# Reading mutations in an antibody against very short patch repair endonuclease

The surface this antibody Fv covers on very short patch repair endonuclease is a strand and its neighboring helices, where hydrophobic side chains lie among charged ones. Every structure and change in binding described here is a computed prediction, with no measurement to confirm it.

Target sequence: MDKLTPEQRHKNMQAVKSKDSKIELLLRQELWKRGLRYRKNTKSVFGHPDIAFIGKKVAVFCDSEFWHGYDWERRKTDIKSNKDFWISKIERNMARDREVNEYLSAHGWKVLRFWGKQIEKDAAGCADIIEDEVMGNG

Starting antibody: VH: EVQLVQSGAEVKKPGSSVKVSCKASGGDSGYVGFSWVRQAPGQGLEWMGGIVLLYLTANYAQKFQGRVTITADESTSTAYMELSSLRSEDTAVYYCARHDLLLKQAASWGQGTLVTVSS VL: NFMLTQPHSVSESPGKTVTISCTRSSGRFRKLSLYWYQQRPGSAPTTVIYHADKRPSGVPDRFSGSIDSSSNSASLTISGLKTEDEADYYCQSGEGALRNIVFGGGTKLTVL

Folding the sequences together gives this model.
């Protein structure tokens, strides 16, 4: 049987959440080094971006591959246990992401989304893109 | 290395529409965008618009606003450009270019698609 | 809203150095949006400089790019000119991820 127990499911969600926090921290450290002033985990902005520059209308999301459907058509077929639950949950997240992107864009926001692996590989590069949007011409 | 293959040449009548495809193979999935650029005979390169795949937001040059629609299918790594209400001055080679907006890689260009608009 | 102005043509002898300018009418160049393309007759463009001063793999190091903030211009410099460098060259600038992209009018390089 290719099923996760409730306890295994909880541990997997915990591990994903812990990695996401570390990835977000890596990016925030790069922004901090550059003196970029942002608000983190802002609830006042639709979609609750992980990082927001409210005056410049730049919203940044640090997307976990697990939760946000990285390579989804292939990964969808790889799910072995509790398929209906996980597929439903991930596809709801993907739909929410599209809704958030559309709403923010329609209201003049620049929306930036980075995959966790992209941040791990090159947090400085991700910060370059954020800085370019926030500061304009460099 | 990323390879871009565009759909074949087309001959169209004035007033019709054309849809050109651009399929990418190779390269990493990620923060990627496609531009559409055209070149009339003997002329320079002219940006028509582009799309960023992650949030599927298209941006258009002012000249083409209202006549051009750019879409993408992330699952097949394919971008599309549709130009409506064709006129003879729309005769051009239409190029796609793919940008990796994060990994700081050079833009890759498709081979071009000749669109001829004639009566 | 901005324009990029390039000289219509430049020429120089083999072995020499040429600089092709690209002047932006308003706003500053963004390094991450500044590209130079080479186009030979009958061929698709290819990228010779990305992100203002970076060379793609396979582009010789005699190609270089720079920005002069005081004149708000970008430059493509080709040293040690070869006859194979004869082509049209275009600069591109923009305002973020695929927004407000503009191409220069192109510069025909002739190697005499």
């Amino acid at each position: 049987m290719d099923k996760l127990t409730p306890e295994q499911r909880h541990k997997n969600m915990q591990a994903v959440k812990s990695k996401d926090s570390k990835i977000e921290l890596l990016l925030r450290q790069e922004l901090w080094k550059r003196g970029l002033r942002y608000r983190k985990n802002t609830k006042s902005v639709f979609g609750h971006p992980d990082i927001a520059f409210i005056g410049k209308k730049v919203a940044v999301f640090c997307d976990s591959e697990f939760w946000h459907g990285y390579d989804w058509e292939r990964r969808k077929t790889d799910i072995k246990s509790n398929k209906d639950f996980w597929i439903s949950k991930i596809e709801r997240n993907m739909a929410r992401d599209r809704e958030v992107n559309e709403y923010l864009s329609a209201h003049g926001w620049k929306v930036l989304r980075f995959w966790g692996k992209q941040i791990e590989k090159d947090a400085a590069g991700c910060a370059d893109i954020i800085e370019d949007e926030v500061m304009g011409n460099g | 290395e990323v390879q871009l293959v565009q759909s074949g040449a087309e001959v169209k009548k004035p007033g019709s529409s054309v849809k050109v495809s651009c399929k990418a193979s190779g390269g990493d999935s990620g923060y990627v965008g496609f531009s559409w650029v055209r070149q009339a005979p003997g002329q320079g390169l002219e940006w028509m618009g582009g799309i960023v795949l992650l949030y599927l937001t298209a941006n258009y040059a002012q000249k083409f606003q209202g006549r051009v629609t750019i879409t993408a299918d992330e699952s097949t790594s394919t971008a599309y450009m549709e130009l409506s209400s064709l006129r003879s001055e729309d005769t051009a080679v239409y190029y796609c270019a793919r940008h990796d907006l994060l990994l700081k890689q050079a833009a890759s260009w498709g081979q071009g698609t000749l669109v001829t608009v004639s009566s | 809203n901005f324009m990029l102005t390039q000289p219509h043509s430049v020429s120089e002898s083999p072995g020499k150095t040429v600089t092709i300018s690209c002047t932006r009418s308003s706003g500053r160049f963004r390094k991450l949006s500044l590209y130079w393309y080479q186009q030979r007759p009958g061929s698709a463009p290819t990228t010779v400089i990305y992100h203002a001063d970076k060379r793609p793999s396979g582009v010789p190091d005699r190609f270089s790019g720079s920005i002069d903030s005081s004149s708000n211009s970008a430059s493509l410099t080709i040293s040690g000119l070869k006859t194979e460098d004869e082509a049209d060259y275009y600069c591109q600038s923009g305002e973020g991820a695929l927004r407000n992209i503009v191409f220069g009018g192109g510069t025909k390089l002739t190697v005499l």

Numbering is sequential along each chain. Antibody residues are marked heavy or light, and unmarked residues belong to the target. Each trial is compared with the parent sequence, the best design up to that point.

## Trial 1: heavy L54R

Heavy L54, in CDR-H2, rests against R113 and W115 on the target strand. All told, the heavy L54R variant is predicted to bind more strongly, and it becomes the parent sequence.

Arginine keeps both contacts and adds a salt bridge to D63, while light R28 loses touch with N137. The new polar bond probably outweighs the cost of placing a positive charge near R113.

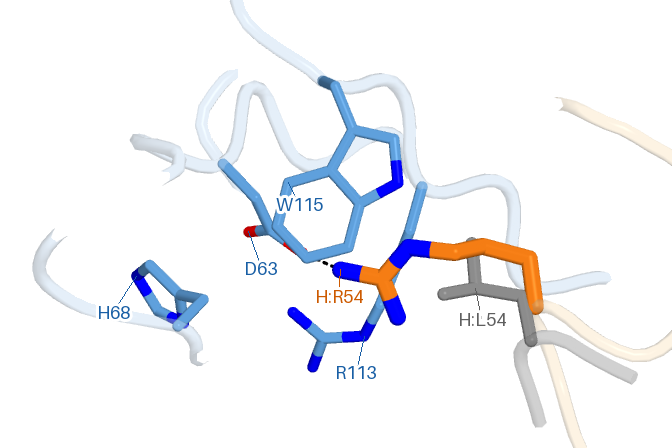
Heavy L54R, with the old side chain in gray, the new one in orange, and target D63, R113 and W115 in blue. Throughout, dashed lines are the polar contacts of just the one model drawn; only those that persist from model to model count as bonds in the text.

## Trial 2: heavy R54N

Heavy R54N puts a shorter, neutral side chain in place of the arginine that pairs with D63 and touches R113 and W115. The predicted consequence is that binding holds, and the parent sequence stays.

Asparagine hydrogen-bonds to Q118 and the backbone of R113. These bonds may make up for the salt bridge, so a positive charge appears to be optional here.

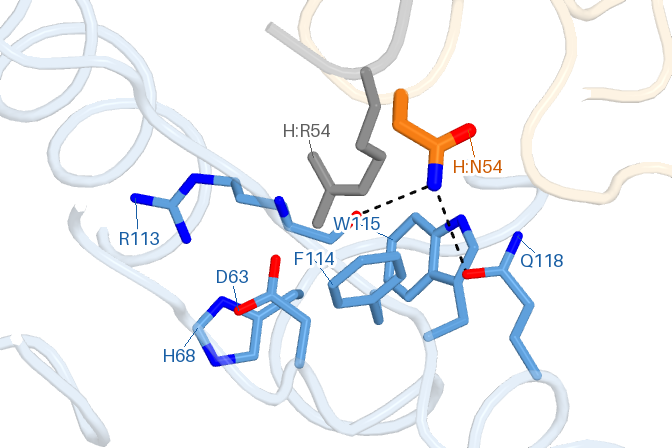
Heavy R54N beside target D63, R113, W115 and Q118.

## Trial 3: heavy L102F

Heavy L102, in CDR-H3, sits against the helical target residues Q118, C126 and I129. On the matter of heavy L102F, predicted binding is about the same, so leucine remains.

The ring keeps Q118 and C126 but trades I129 for D122, and light R30 gains a salt bridge to E133. The extra bulk seems to shift the contact without improving it.

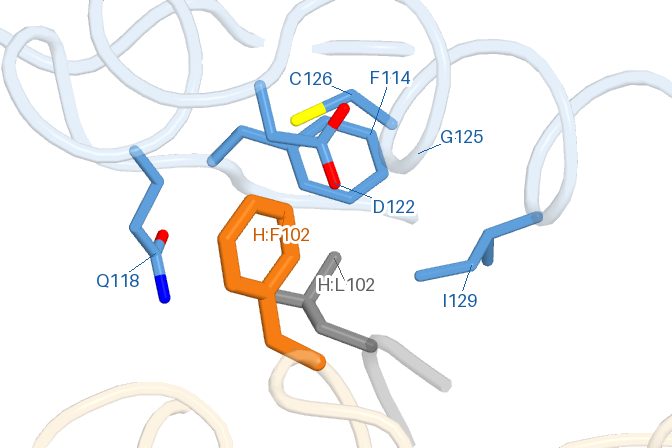
Heavy L102F among target Q118, D122, C126 and I129.

## Trial 4: heavy S29R and G30V

In CDR-H1, heavy S29 grazes Y70 and heavy G30 grazes Q118. Overall, the variant with heavy S29R and G30V is expected to bind much as before, and neither mutation is kept.

The arginine only brushes D71, the valine lies against Y70 and W115, and light R30 reaches N137. Added contact evidently need not bring a predicted gain.

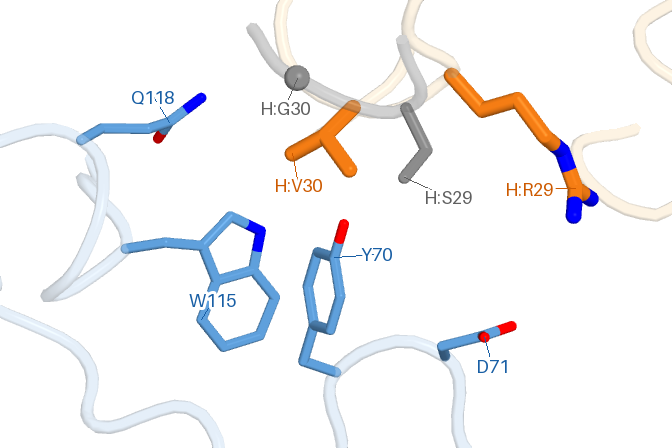
Heavy S29R and G30V near target Y70, D71, W115 and Q118.

## Trial 5: heavy R54D and Y55T

Heavy R54D replaces the arginine that meets D63, R113 and W115. Heavy Y55T replaces a tyrosine that touches V111 and L112 and hydrogen-bonds to the V111 backbone. The computed consequence is much weaker binding, and both mutations are dropped.

The variant cannot be placed reliably on the target, so its contacts are unknown. Repulsion from D63 and lost hydrophobic contact are both plausible, but this trial cannot separate them.

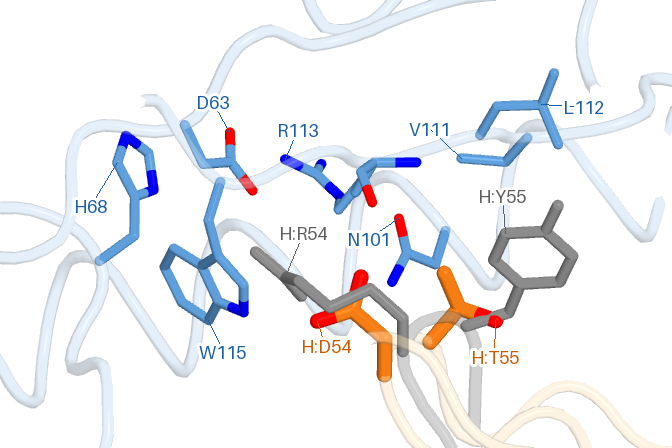
Heavy R54D and Y55T, laid onto the parent sequence's pose, near target D63, V111, L112 and R113.

## Trial 6: heavy D100N and light K54E

Neither heavy D100 in CDR-H3 nor light K54 in CDR-L2 has a lasting contact with the target. As for heavy D100N with light K54E, modelled binding is essentially unaffected, and the parent sequence stands.

The replacements make no persistent contact either, which probably explains why these changes in charge matter little.

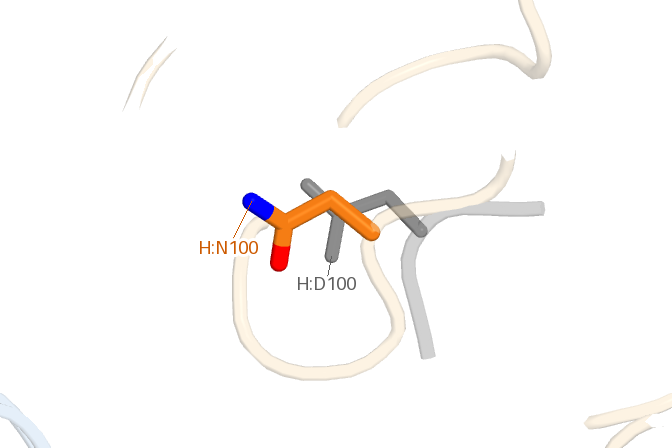
Heavy D100N, with no target residue near enough to show.

## Trial 7: heavy R54D

Heavy R54D, now alone, reverses the charge of the residue that pairs with D63 and leans on R113 and W115. All told, this variant is predicted to bind more weakly, so arginine stays.

Its pose is uncertain, though an acid near D63 would likely be repelled. The loss is smaller than in trial 5, suggesting that heavy Y55T does additional harm in that pair.

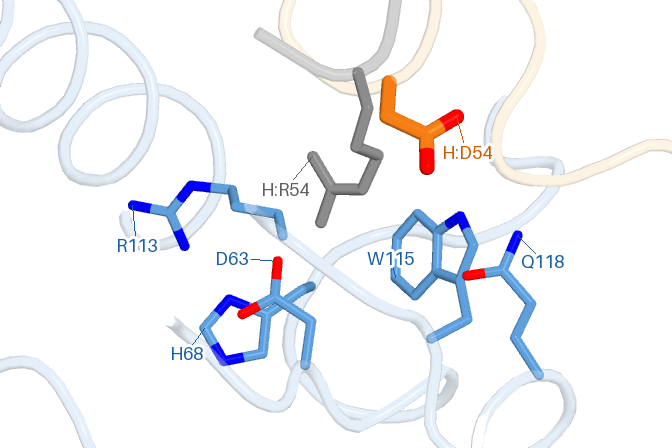
Heavy R54D with target D63, R113 and W115.

## Trial 8: heavy L102I

Heavy L102I moves the branch point of the side chain that touches Q118, C126 and I129. The result is that predicted binding holds, and the mutation is not carried forward.

Isoleucine keeps those partners and adds F114, while heavy S75 in the framework meets E73. With leucine, phenylalanine and isoleucine faring alike, this patch seems to tolerate several hydrophobic shapes.

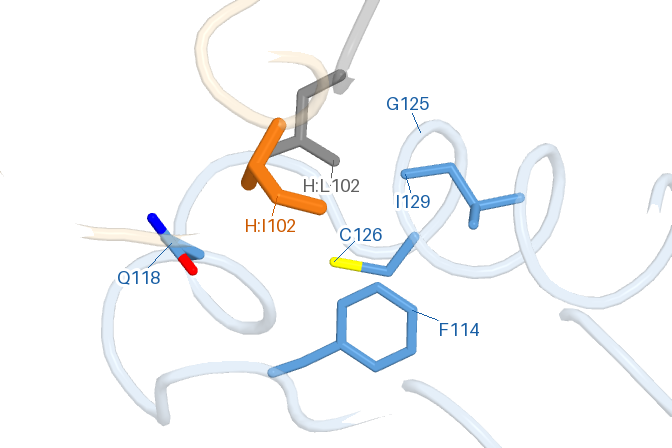
Heavy L102I among target F114, Q118, C126 and I129.

## Trial 9: light R30K

Light R30, in CDR-L1, lies against G136 near the end of the target chain. On the matter of light R30K, computed binding is about level, and arginine is retained.

Lysine touches D132 and G136 and hydrogen-bonds to the D132 backbone. Elsewhere, the light R28 backbone bonds to N137, light R99 is no longer near the like-charged K110, and heavy Y55 loses its packing against V111 and L112. These shifts may cancel out.

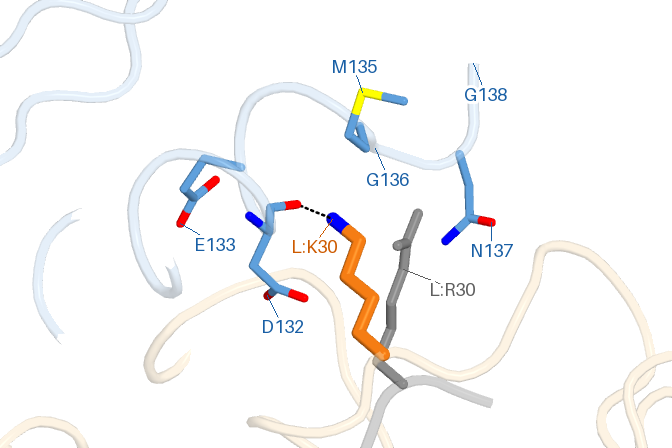
Light R30K beside target D132, G136 and N137.

## Trial 10: heavy Y31I and R54L

Heavy Y31 covers F114 and I129, while heavy R54 engages D63, R113 and W115. Taken together, heavy Y31I and R54L are predicted to weaken binding, and both are set aside.

The isoleucine touches only F114, and the leucine only R113. Undoing trial 1 and its salt bridge could account for the decline, so the effect of heavy Y31I remains unclear.

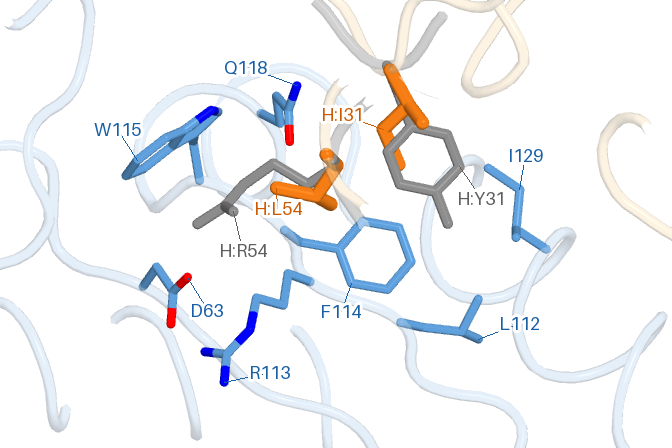
Heavy Y31I and R54L with target D63, R113, F114, W115 and I129.

## Trial 11: heavy S29T and light A97I

Heavy S29T alters a residue that skims Y70, and light A97I enlarges a CDR-L3 residue whose backbone hydrogen-bonds to E133. The predicted consequence is that binding improves, and both mutations enter the parent sequence.

Threonine still only skims Y70. Isoleucine keeps the backbone bond and settles against I129 and E133. Burying more of this helix is the likelier source of the gain, although neither mutation is tested alone.

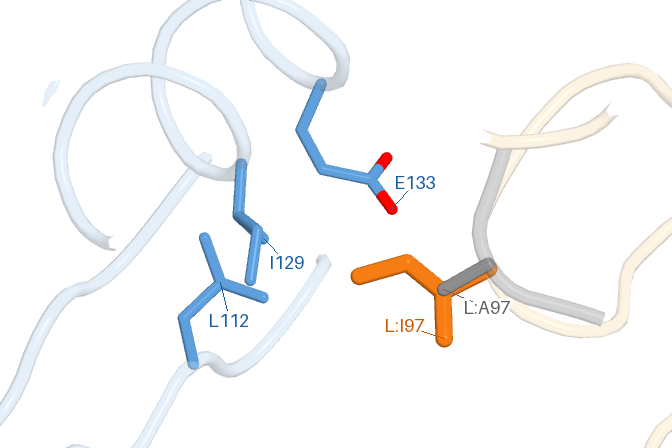
Light A97I beside target L112, I129 and E133.

## Trial 12: heavy G30Q

Heavy G30 has no side chain and makes only glancing contact with Q118. With heavy G30Q, expected binding is largely unaffected, so glycine stays.

Glutamine reaches Y70, and heavy Y31 exchanges I129 for W115 and Q118. Heavy Y55 also loses V111, and heavy L102 loses C126. The gains and losses appear to balance.

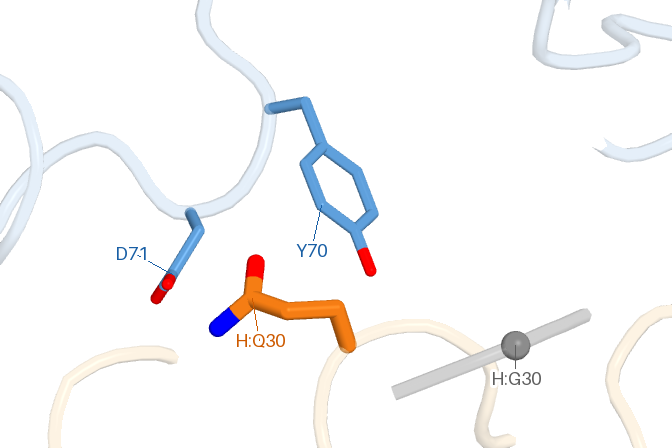
Heavy G30Q near target Y70 and D71, with the old binder laid onto the new pose.

## Trial 13: heavy G30S

Heavy G30S gives a small polar side chain to the same glycine at the edge of Q118. All told, the variant is predicted to bind about as well, and the parent sequence is unchanged.

Serine rests against Q118 and hydrogen-bonds to it through its own backbone. Light I97 loses its packing against E133, which may offset any benefit.

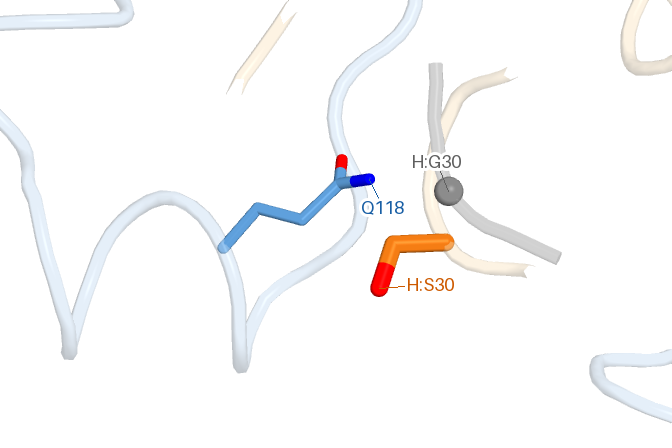
Heavy G30S next to target Q118.

## Trial 14: heavy Y55I

Heavy Y55I exchanges the aromatic ring lying on V111 and L112 for a compact, branched side chain. Here the consequence is a large improvement in predicted binding, and the mutation joins the parent sequence.

Isoleucine contacts N101, V111, L112 and R113, and its backbone hydrogen-bonds to N101. The heavy G30 backbone gains a bond to Q118 and heavy L101 meets I129, though heavy L102 loses F114.

A smaller hydrophobic group probably lets the loop sit closer to the strand. Threonine is also small and branched, but its polarity may explain why it appears unhelpful in trial 5.

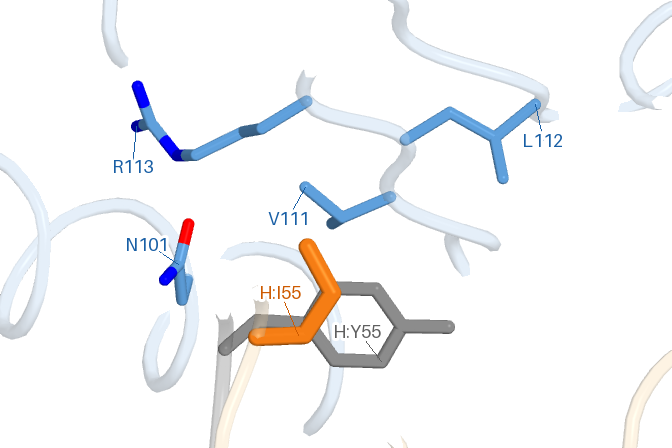
Heavy Y55I against target N101, V111, L112 and R113.

## Trial 15: heavy R54W

Heavy R54 still pairs with D63 and lies along R113 and W115. On the matter of heavy R54W, predicted binding suffers badly, and arginine is kept.

Tryptophan touches L112 and R113 and hydrogen-bonds to the V111 backbone, giving up D63 and W115. Heavy Y31 gains R113, but the backbone bonds from heavy G30 to Q118 and heavy I55 to N101 disappear. The bulky ring likely unsettles the neighboring fit as well as removing the salt bridge.

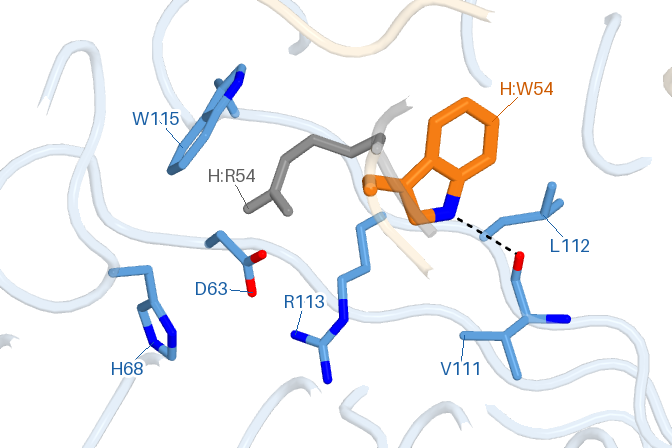
Heavy R54W with target D63, V111, L112, R113 and W115.

## What the predictions favor

The best design carries heavy S29T, L54R and Y55I with light A97I. It is predicted to bind far more strongly than the start, with a confidently modelled interface.

Final antibody: VH: EVQLVQSGAEVKKPGSSVKVSCKASGGDTGYVGFSWVRQAPGQGLEWMGGIVLRILTANYAQKFQGRVTITADESTSTAYMELSSLRSEDTAVYYCARHDLLLKQAASWGQGTLVTVSS VL: NFMLTQPHSVSESPGKTVTISCTRSSGRFRKLSLYWYQQRPGSAPTTVIYHADKRPSGVPDRFSGSIDSSSNSASLTISGLKTEDEADYYCQSGEGILRNIVFGGGTKLTVL

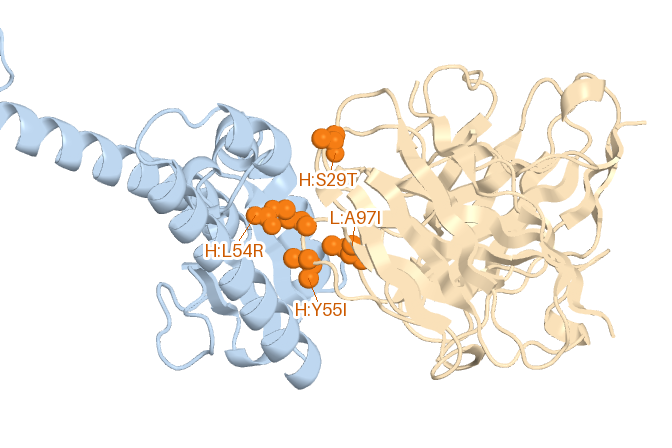
The final complex, with the target in pale blue, the antibody in pale orange, and side chains that differ from the start as orange spheres.

Along the target strand, the predictions favor a polar, non-acidic residue at heavy 54, either arginine reaching D63 or asparagine bonding to Q118 and the R113 backbone. Beside it, they favor compact, hydrophobic isoleucine at heavy 55.

Around I129, the preferred design supplies hydrophobic cover through heavy Y31, heavy L101, heavy L102, light L32 and light I97, with some freedom of shape at heavy 102. Light R30 and light R99 add salt bridges to D132 and E133, and lysine does about as well at light 30. The replacements tried at heavy 30 offer no predicted advantage over glycine.

The predictions argue against aspartate, tryptophan or leucine at heavy 54, and against tyrosine and possibly threonine at heavy 55.